# An antibody Fv against a Streptomycetaceae peptidase inhibitor

The target was a peptidase inhibitor from Streptomycetaceae, possibly one domain of it.

Target sequence: MTTGFFGAALALAPAAQAGAASATGYDNCASGWICFYSEKDGGGQKCQWSGNSTDTRSQCSWMRAGTNTRSVYNHTGSRFHYYHGINYTNRIGSTTAGNRGNLAGTYTIGSLCAGSCPG

Starting Fv: VH: QVQLVQSGAEVKKPGASVKVSCKASGYISTYDKISWVRQAPGQGIEWMGWILPDGSLTNYAQKVQGRVTMTTDRSTSTAYMDLRSLRSDDTAVYYCARDENNEDRADSVSYALDVWGQGTTVTVSS VL: DVVMTQSPLSLPVTLGQPASISCRSSQSLLDPDGDSYLNWFQQRPGQSPRRLIYKASNRSSGVPDRFSGSGSGTDFTLKISRVEAEDVGFYYCMQDYETPYTFGGGTKVEIK

The two are predicted to dock like this:
Amino acid sequence: MTTGFFGAALALAPAAQAGAASATGYDNCASGWICFYSEKDGGGQKCQWSGNSTDTRSQCSWMRAGTNTRSVYNHTGSRFHYYHGINYTNRIGSTTAGNRGNLAGTYTIGSLCAGSCPG
Amino acid sequence: QVQLVQSGAEVKKPGASVKVSCKASGYISTYDKISWVRQAPGQGIEWMGWILPDGSLTNYAQKVQGRVTMTTDRSTSTAYMDLRSLRSDDTAVYYCARDENNEDRADSVSYALDVWGQGTTVTVSS
Amino acid sequence: DVVMTQSPLSLPVTLGQPASISCRSSQSLLDPDGDSYLNWFQQRPGQSPRRLIYKASNRSSGVPDRFSGSGSGTDFTLKISRVEAEDVGFYYCMQDYETPYTFGGGTKVEIK
Repeated sequence: MTTGFFGAALALAPAAQAGAASATGYDNCASGWICFYSEKDGGGQKCQWSGNSTDTRSQCSWMRAGTNTRSVYNHTGSRFHYYHGINYTNRIGSTTAGNRGNLAGTYTIGSLCAGSCPG
Repeated sequence: QVQLVQSGAEVKKPGASVKVSCKASGYISTYDKISWVRQAPGQGIEWMGWILPDGSLTNYAQKVQGRVTMTTDRSTSTAYMDLRSLRSDDTAVYYCARDENNEDRADSVSYALDVWGQGTTVTVSS
Repeated sequence: DVVMTQSPLSLPVTLGQPASISCRSSQSLLDPDGDSYLNWFQQRPGQSPRRLIYKASNRSSGVPDRFSGSGSGTDFTLKISRVEAEDVGFYYCMQDYETPYTFGGGTKVEIK
């Protein structure tokens, strides 16, 4: 398990990154990343991805802790869909490429899929 | 009211370049994308790409990839589209249009192309 | 790319009568929330396009209520309940589900 996980972890490490809390809004979301924030207006703690994730909670400590996601910046060229469950189950919504802003703040995220994705 | 005002008509020879400007006035969010589209005479509408207002990301249609550069000047609220190596089939009216970002609800459907510039006629002829 | 197909290409109508324009997409534009990423534009002679409808059925601000949009997924309709002289021009559907944004081929509405 650990040796196979190390091979998979190299692919996962570039796609997920927990960051320090942002007090200045979305400035810490570099081009090529979709960034999710624990507070409105790009505030609080950040987790980010450059591609699909079947289990965001394994990669993002505040999502794992049950913290609702409150804002997003999709700084990528693809629409991202996000889901309550792992493996693209129980779809919540999507953010189109290049958009940023607040979310409803009523849900936790368990997986992400870019582009053409399950409903 | 939001208005997009474009630069004037251009006549060019094949192989030249054209740079069209699009100045925004009114209630433009600094986070609204600017899209560029074109319409050849008597033809339908073709999307060329969009740019984020801070210039950090562009998205170009495949047909113009490699020949187009989109830029912004945030101090003047102006977007630019530079099309190089012009051909006669680039003759068209070029439009800029607002690709609105809803900062209140980013998990909602966005509202593309709600405000359009007046158009800039580019004629490419030998 | 998502291919958008409009019909009819030409639509001669009598003033005061209804008009209907069909648009089909090569893939579903449906968000599971029930919204579809489908827009309708009007282009009067010599003018820029103007958005009439977004999210398949929502009228843009300032658009008369004689214009309505319906449909979901892959099949969409723009209706004009009573055509007026100012409604002459071209009508285009457009998807903004994915880039590149793609337009239908257009429908010319004219008074006969």

Every structure and binding effect here was computed, not measured. Numbering runs sequentially along each chain, and the parent is the best design at that point.

At the start, heavy CDR3 lay along target N99 to A104, while heavy CDR2 covered target H75, T76, A97 and G98. Target R100 met heavy Y31 and E103, target R91 met light D31 and P32, and target R79 met light Y37, D96 and Y97.

## Heavy CDR3 and the target's arginines

With heavy N101Y + E103T + A106Y, the modelled complex seemed far more loosely bound. In the parent, these positions hydrogen-bonded to the backbone of target R100 and N102, and heavy E103 formed a salt bridge with R100. The variant had no reliable pose. Tyrosine may have been too bulky where heavy A106 lay against target G101.

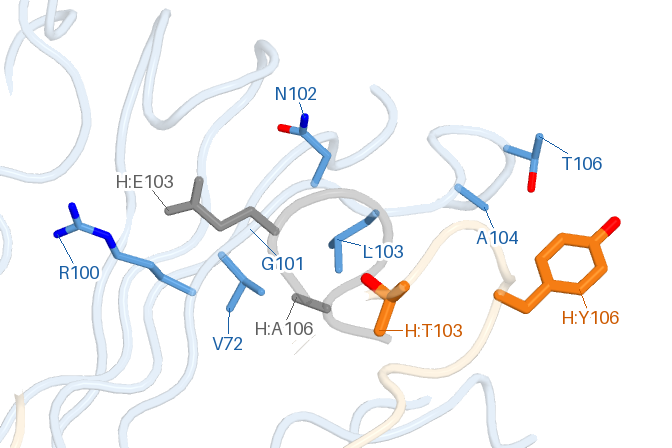
Heavy A106Y and E103T laid onto the parent's pose near target R100, G101 and N102, with old side chains gray, new ones orange and target residues blue. Here and below, any dashes link polar atoms that lie close in one sampled model; the text counts only contacts that most of the models share.

In this model, heavy N59Y + heavy A106S + light Y97R appeared to leave the binder much worse at binding. Heavy N59 had only grazed target G77, and no dependable pose emerged to explain the result. The new light arginine, at a position whose backbone had bonded to target R79, could have been repelled.

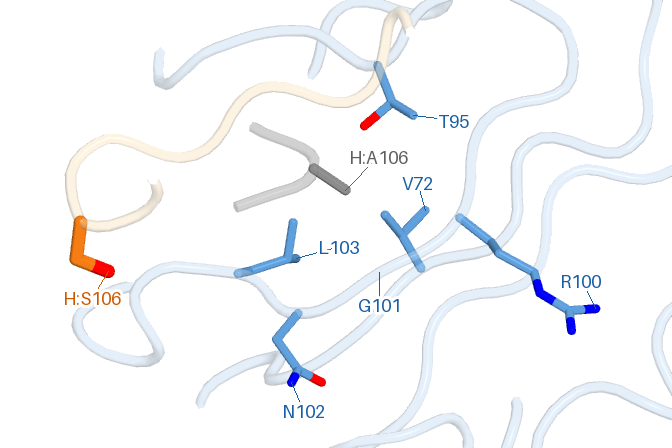
Heavy A106S laid onto the parent's pose near target T95, G101 and N102.

Heavy Y31R + heavy D107Y + light P32F gave a severely compromised predicted affinity. Heavy R31 put positive charge beside target R100, and heavy E103 lost its salt bridge there. Heavy Y107 still packed on target L103 but lacked the aspartate's hydrogen bonds to target A104 and Y107. Light F32 kept the proline's contacts, so the heavy mutations seemed the likelier cause.

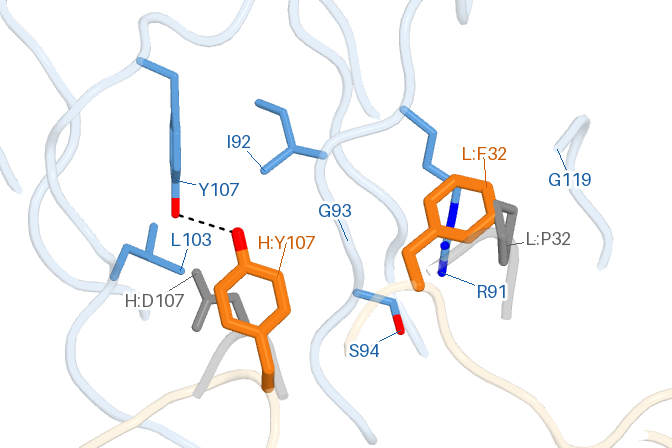
Heavy D107Y and light P32F with target L103, Y107, R91 and G119.

With heavy R105L + light D33G + light Y37R, the computed complex looked much looser and had no well-defined pose. The first two positions had scarcely met the target. Light Y37, however, had packed and hydrogen-bonded against target R79, where another arginine plausibly brought repulsion.

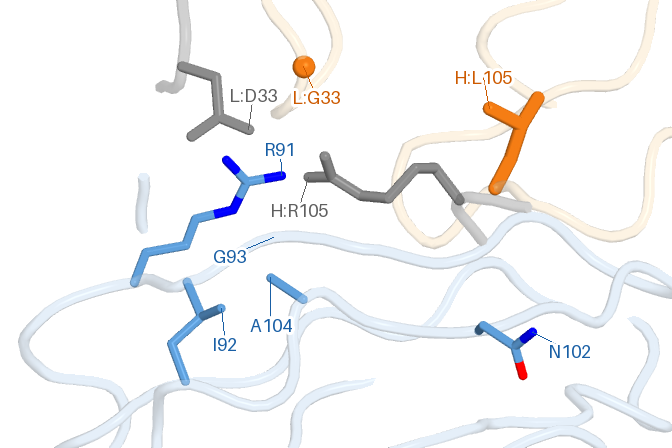
Heavy R105L and light D33G with target N102, A104 and R91 to G93.

## The loops around heavy CDR3

Heavy W50N + heavy S56A + light D33M was predicted to leave the binder far worse at binding. Asparagine removed the broad ring that had covered target A97, and alanine removed the hydroxyl bonded to target H75. Light D33 had been peripheral. Either heavy mutation could have mattered, but the variant's placement was too uncertain to say.

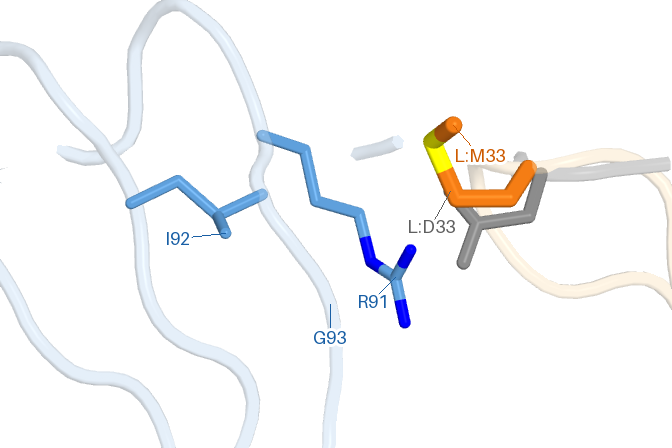
Light D33M laid onto the parent's pose beside target R91, I92 and G93.

Introduced together, heavy A106S + light Y37S + light E98R sharply reduced predicted affinity. Again no trustworthy pose formed. Serine could not supply the ring that light Y37 had laid on target R79. Light E98 had made no steady contact, though reversing its charge may have been unfavorable near this arginine-rich surface.

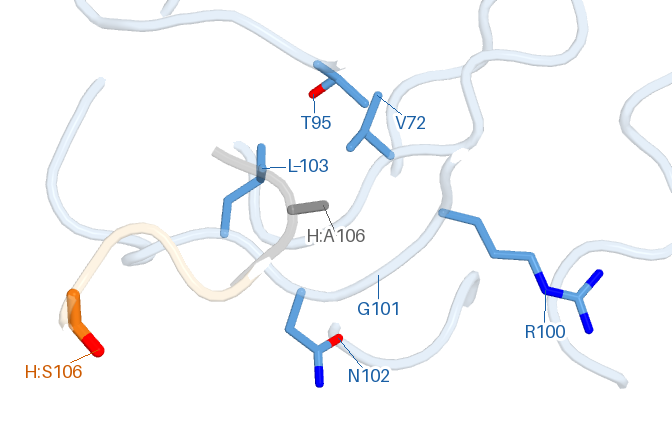
Heavy A106S laid onto the parent's pose among target V72, T95 and G101.

With heavy Y31S + R105K, the modelled complex seemed much more weakly held, and its pose was unresolved. Lysine conserved the charge at a marginal position, whereas serine gave up the ring that had packed on target R100. That made heavy Y31S the more plausible cause, though it was not tested alone.

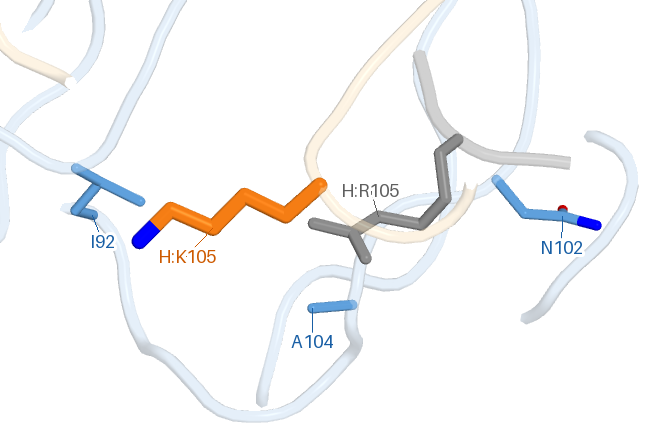
Heavy R105K laid onto the parent's pose near target N102 and A104.

## The rim of the interface

In this model, heavy V109T + light P32V appeared to leave the binder better at binding. Heavy position 109 had no steady contact before or after. Light V32 kept the packing on target R91 and exchanged target G119 for I92 and G93, while the backbone of light L30 gained a hydrogen bond to R91. Replacing the rigid proline may have let the loop settle closer. This variant became the parent.

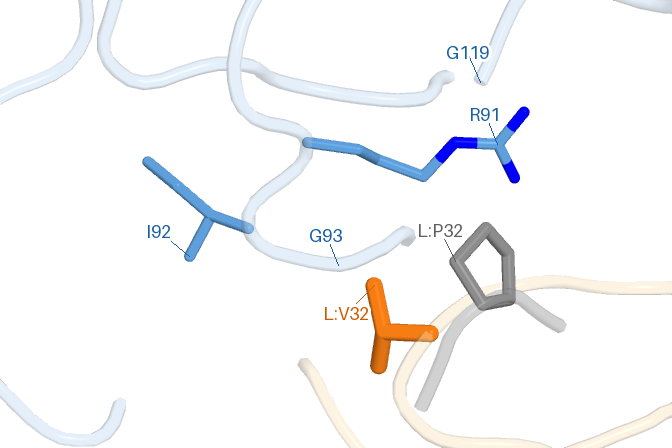
Light P32V with target R91, I92, G93 and G119.

Heavy E100Y + heavy E103P + light T99N gave an improved predicted affinity. Heavy P103 kept the backbone bond to target N102 but gave up the salt bridge to R100. Heavy Y31 also lost its hydrogen bond to R100, light N99 lost the threonine's bond to target G77, and heavy Y100 stayed marginal. The contacts did not explain the gain, although proline may have stiffened the loop. All three mutations were carried forward.

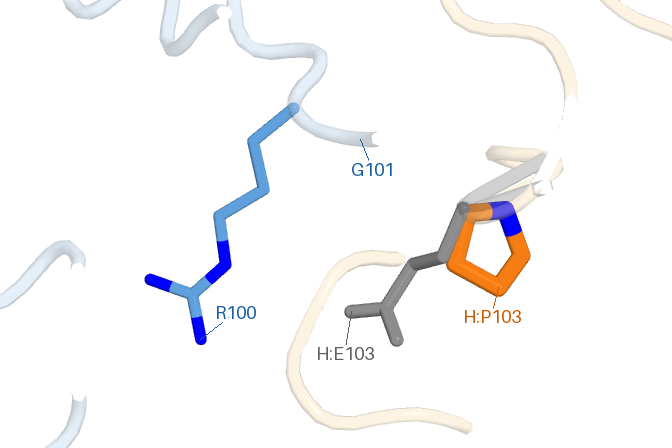
Heavy E103P beside target R100 and G101.

With heavy I28T + L52I + P53A, the computed complex seemed far more tightly bound. Heavy I52 packed on target G98 as leucine had, and the other two positions made no steady contact. Salt bridges appeared elsewhere, from heavy D54 to target R100 and, as in the starting design, from light D31 to target R91. The mutations may have repositioned heavy CDR2 so that its aspartate could reach the arginine. This variant became the parent.

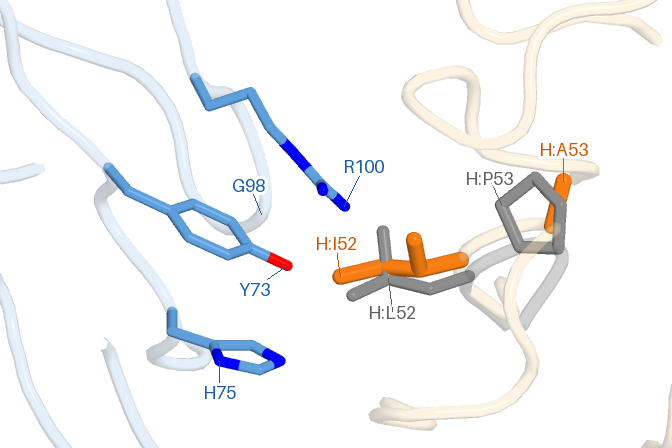
Heavy L52I and P53A with target Y73, H75, G98 and R100.

## The polar and aromatic contacts of both chains

Heavy S56N + light D31R + light Y37W appeared, in the model, to make binding much worse. Light R31 lost the aspartate's salt bridge to target R91 and hydrogen bond to S94, as might be expected from a charge reversal. Heavy N56 no longer bonded to target H75, while light W37 still packed on target R79. The heavy D54 salt bridge also disappeared.

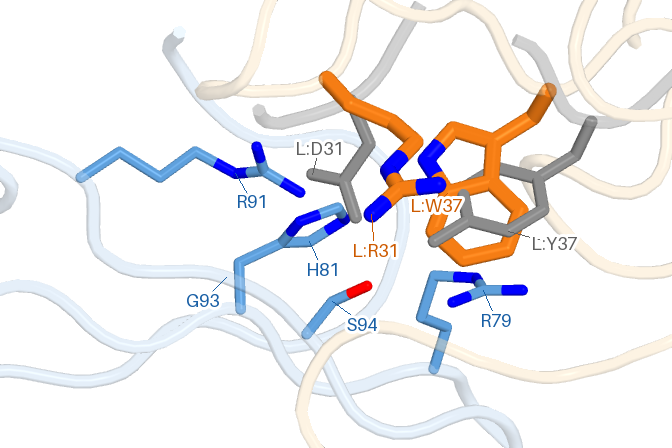
Light D31R and Y37W with target R91, S94, R79 and H81.

Heavy N101D + A106V + D107E left predicted affinity badly compromised. Heavy D101 kept the asparagine's contacts, but heavy V106 lost the backbone bonds to target T95 and N102. Heavy E107 lost the packing on target Y82 and L103 and the bonds to A104 and Y107. Its charge was unchanged, suggesting that side-chain length mattered here.

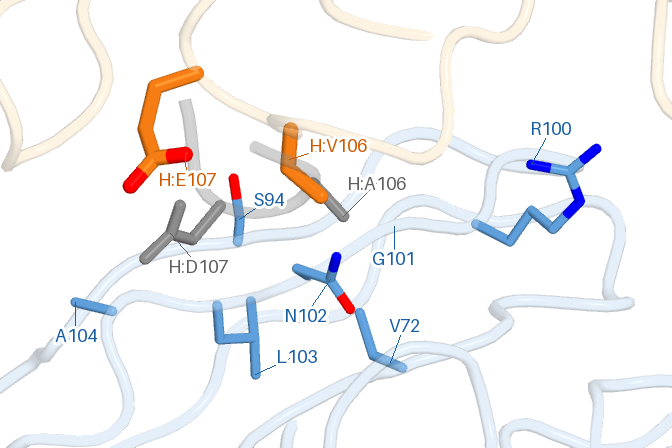
Heavy A106V and D107E with target G101, N102, L103 and A104.

With heavy Y31R + heavy L57F + light Y97F, the modelled complex seemed far looser. Both phenylalanines preserved the old contacts, and heavy F57 also reached target G98. Heavy R31 found hydrogen bonds to target Y73 and G98 but again sat near the like charge of R100. Heavy D54 lost its salt bridge, and heavy K33 and S56 lost bonds to target N99 and H75. Repulsion plausibly outweighed the new contacts.

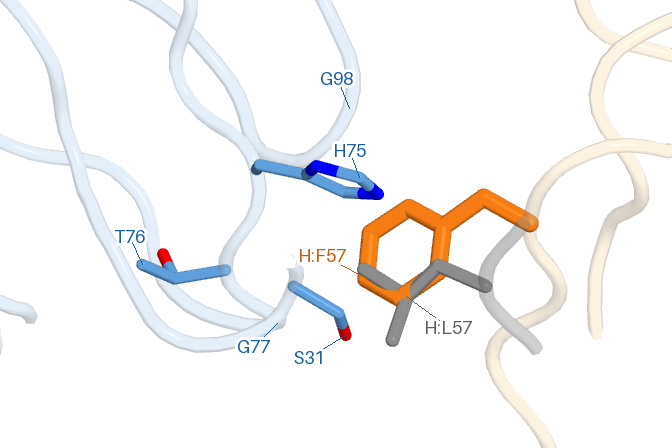
Heavy L57F with target H75, T76 and G98.

In this model, light L30M + Y97L appeared to leave the binder much poorer at binding. Light M30 lost a faint contact with target R91. Light L97 lost the packing on target H81 and the backbone bond to R79, both of which phenylalanine had kept, suggesting a role for the ring. The heavy D54 salt bridge was lost too.

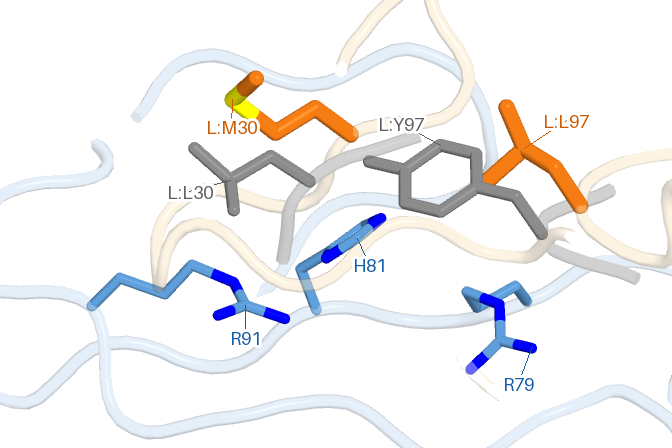
Light Y97L and L30M with target R79, H81 and R91.

Heavy L57M + heavy A106T + light D96E gave a greatly weakened predicted affinity. Heavy M57 and light E96 retained their predecessors' contacts. Heavy T106 added packing on target R100 but lost the backbone bond to T95, as valine had. A branched side chain may have displaced the loop, though this small change did not clearly explain so large a drop.

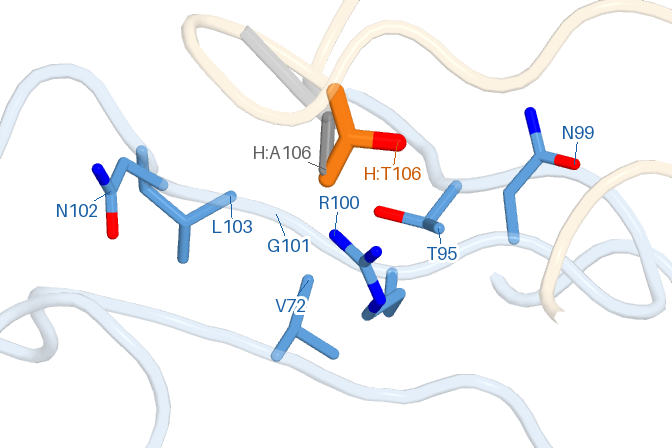
Heavy A106T with target T95, R100, G101 and N102.

## The final interface

The best design carried heavy I28T + L52I + P53A + E100Y + E103P + V109T and light P32V + T99N. It had a confidently modelled interface and was predicted to bind far better than the start.

Final Fv: VH: QVQLVQSGAEVKKPGASVKVSCKASGYTSTYDKISWVRQAPGQGIEWMGWIIADGSLTNYAQKVQGRVTMTTDRSTSTAYMDLRSLRSDDTAVYYCARDYNNPDRADSTSYALDVWGQGTTVTVSS VL: DVVMTQSPLSLPVTLGQPASISCRSSQSLLDVDGDSYLNWFQQRPGQSPRRLIYKASNRSSGVPDRFSGSGSGTDFTLKISRVEAEDVGFYYCMQDYENPYTFGGGTKVEIK

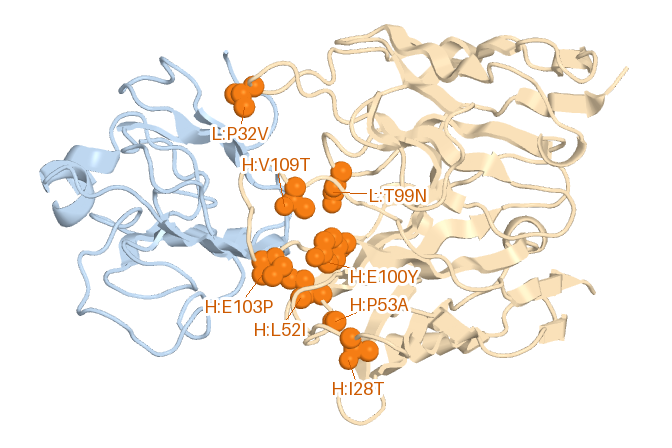
The whole final complex, with the target pale blue, the binder pale orange and side chains that differ from the start as orange spheres.

Mutations were always tested in groups, so single-position preferences remain inferences. The predictions favored a close backbone fit of heavy CDR3 along target R100 to A104, with heavy N101 and P103, a small alanine at heavy 106 and a short aspartate at heavy 107.

They also favored acidic or aromatic partners for the target's arginines: heavy D54 and Y31 for R100, light D31 for R91, and light Y37 for R79, with a ring at light 97 against target H81. Heavy W50, I52 and L57 supplied nonpolar packing, while heavy K33 and S56 supplied hydrogen bonds.

The predicted gains came with mutations at the rim and in loop shape, each set either removing or adding a proline. The changes to avoid, by these predictions, were new positive charge beside the target's arginines, loss of the contacting rings, and larger side chains at heavy 106 or 107.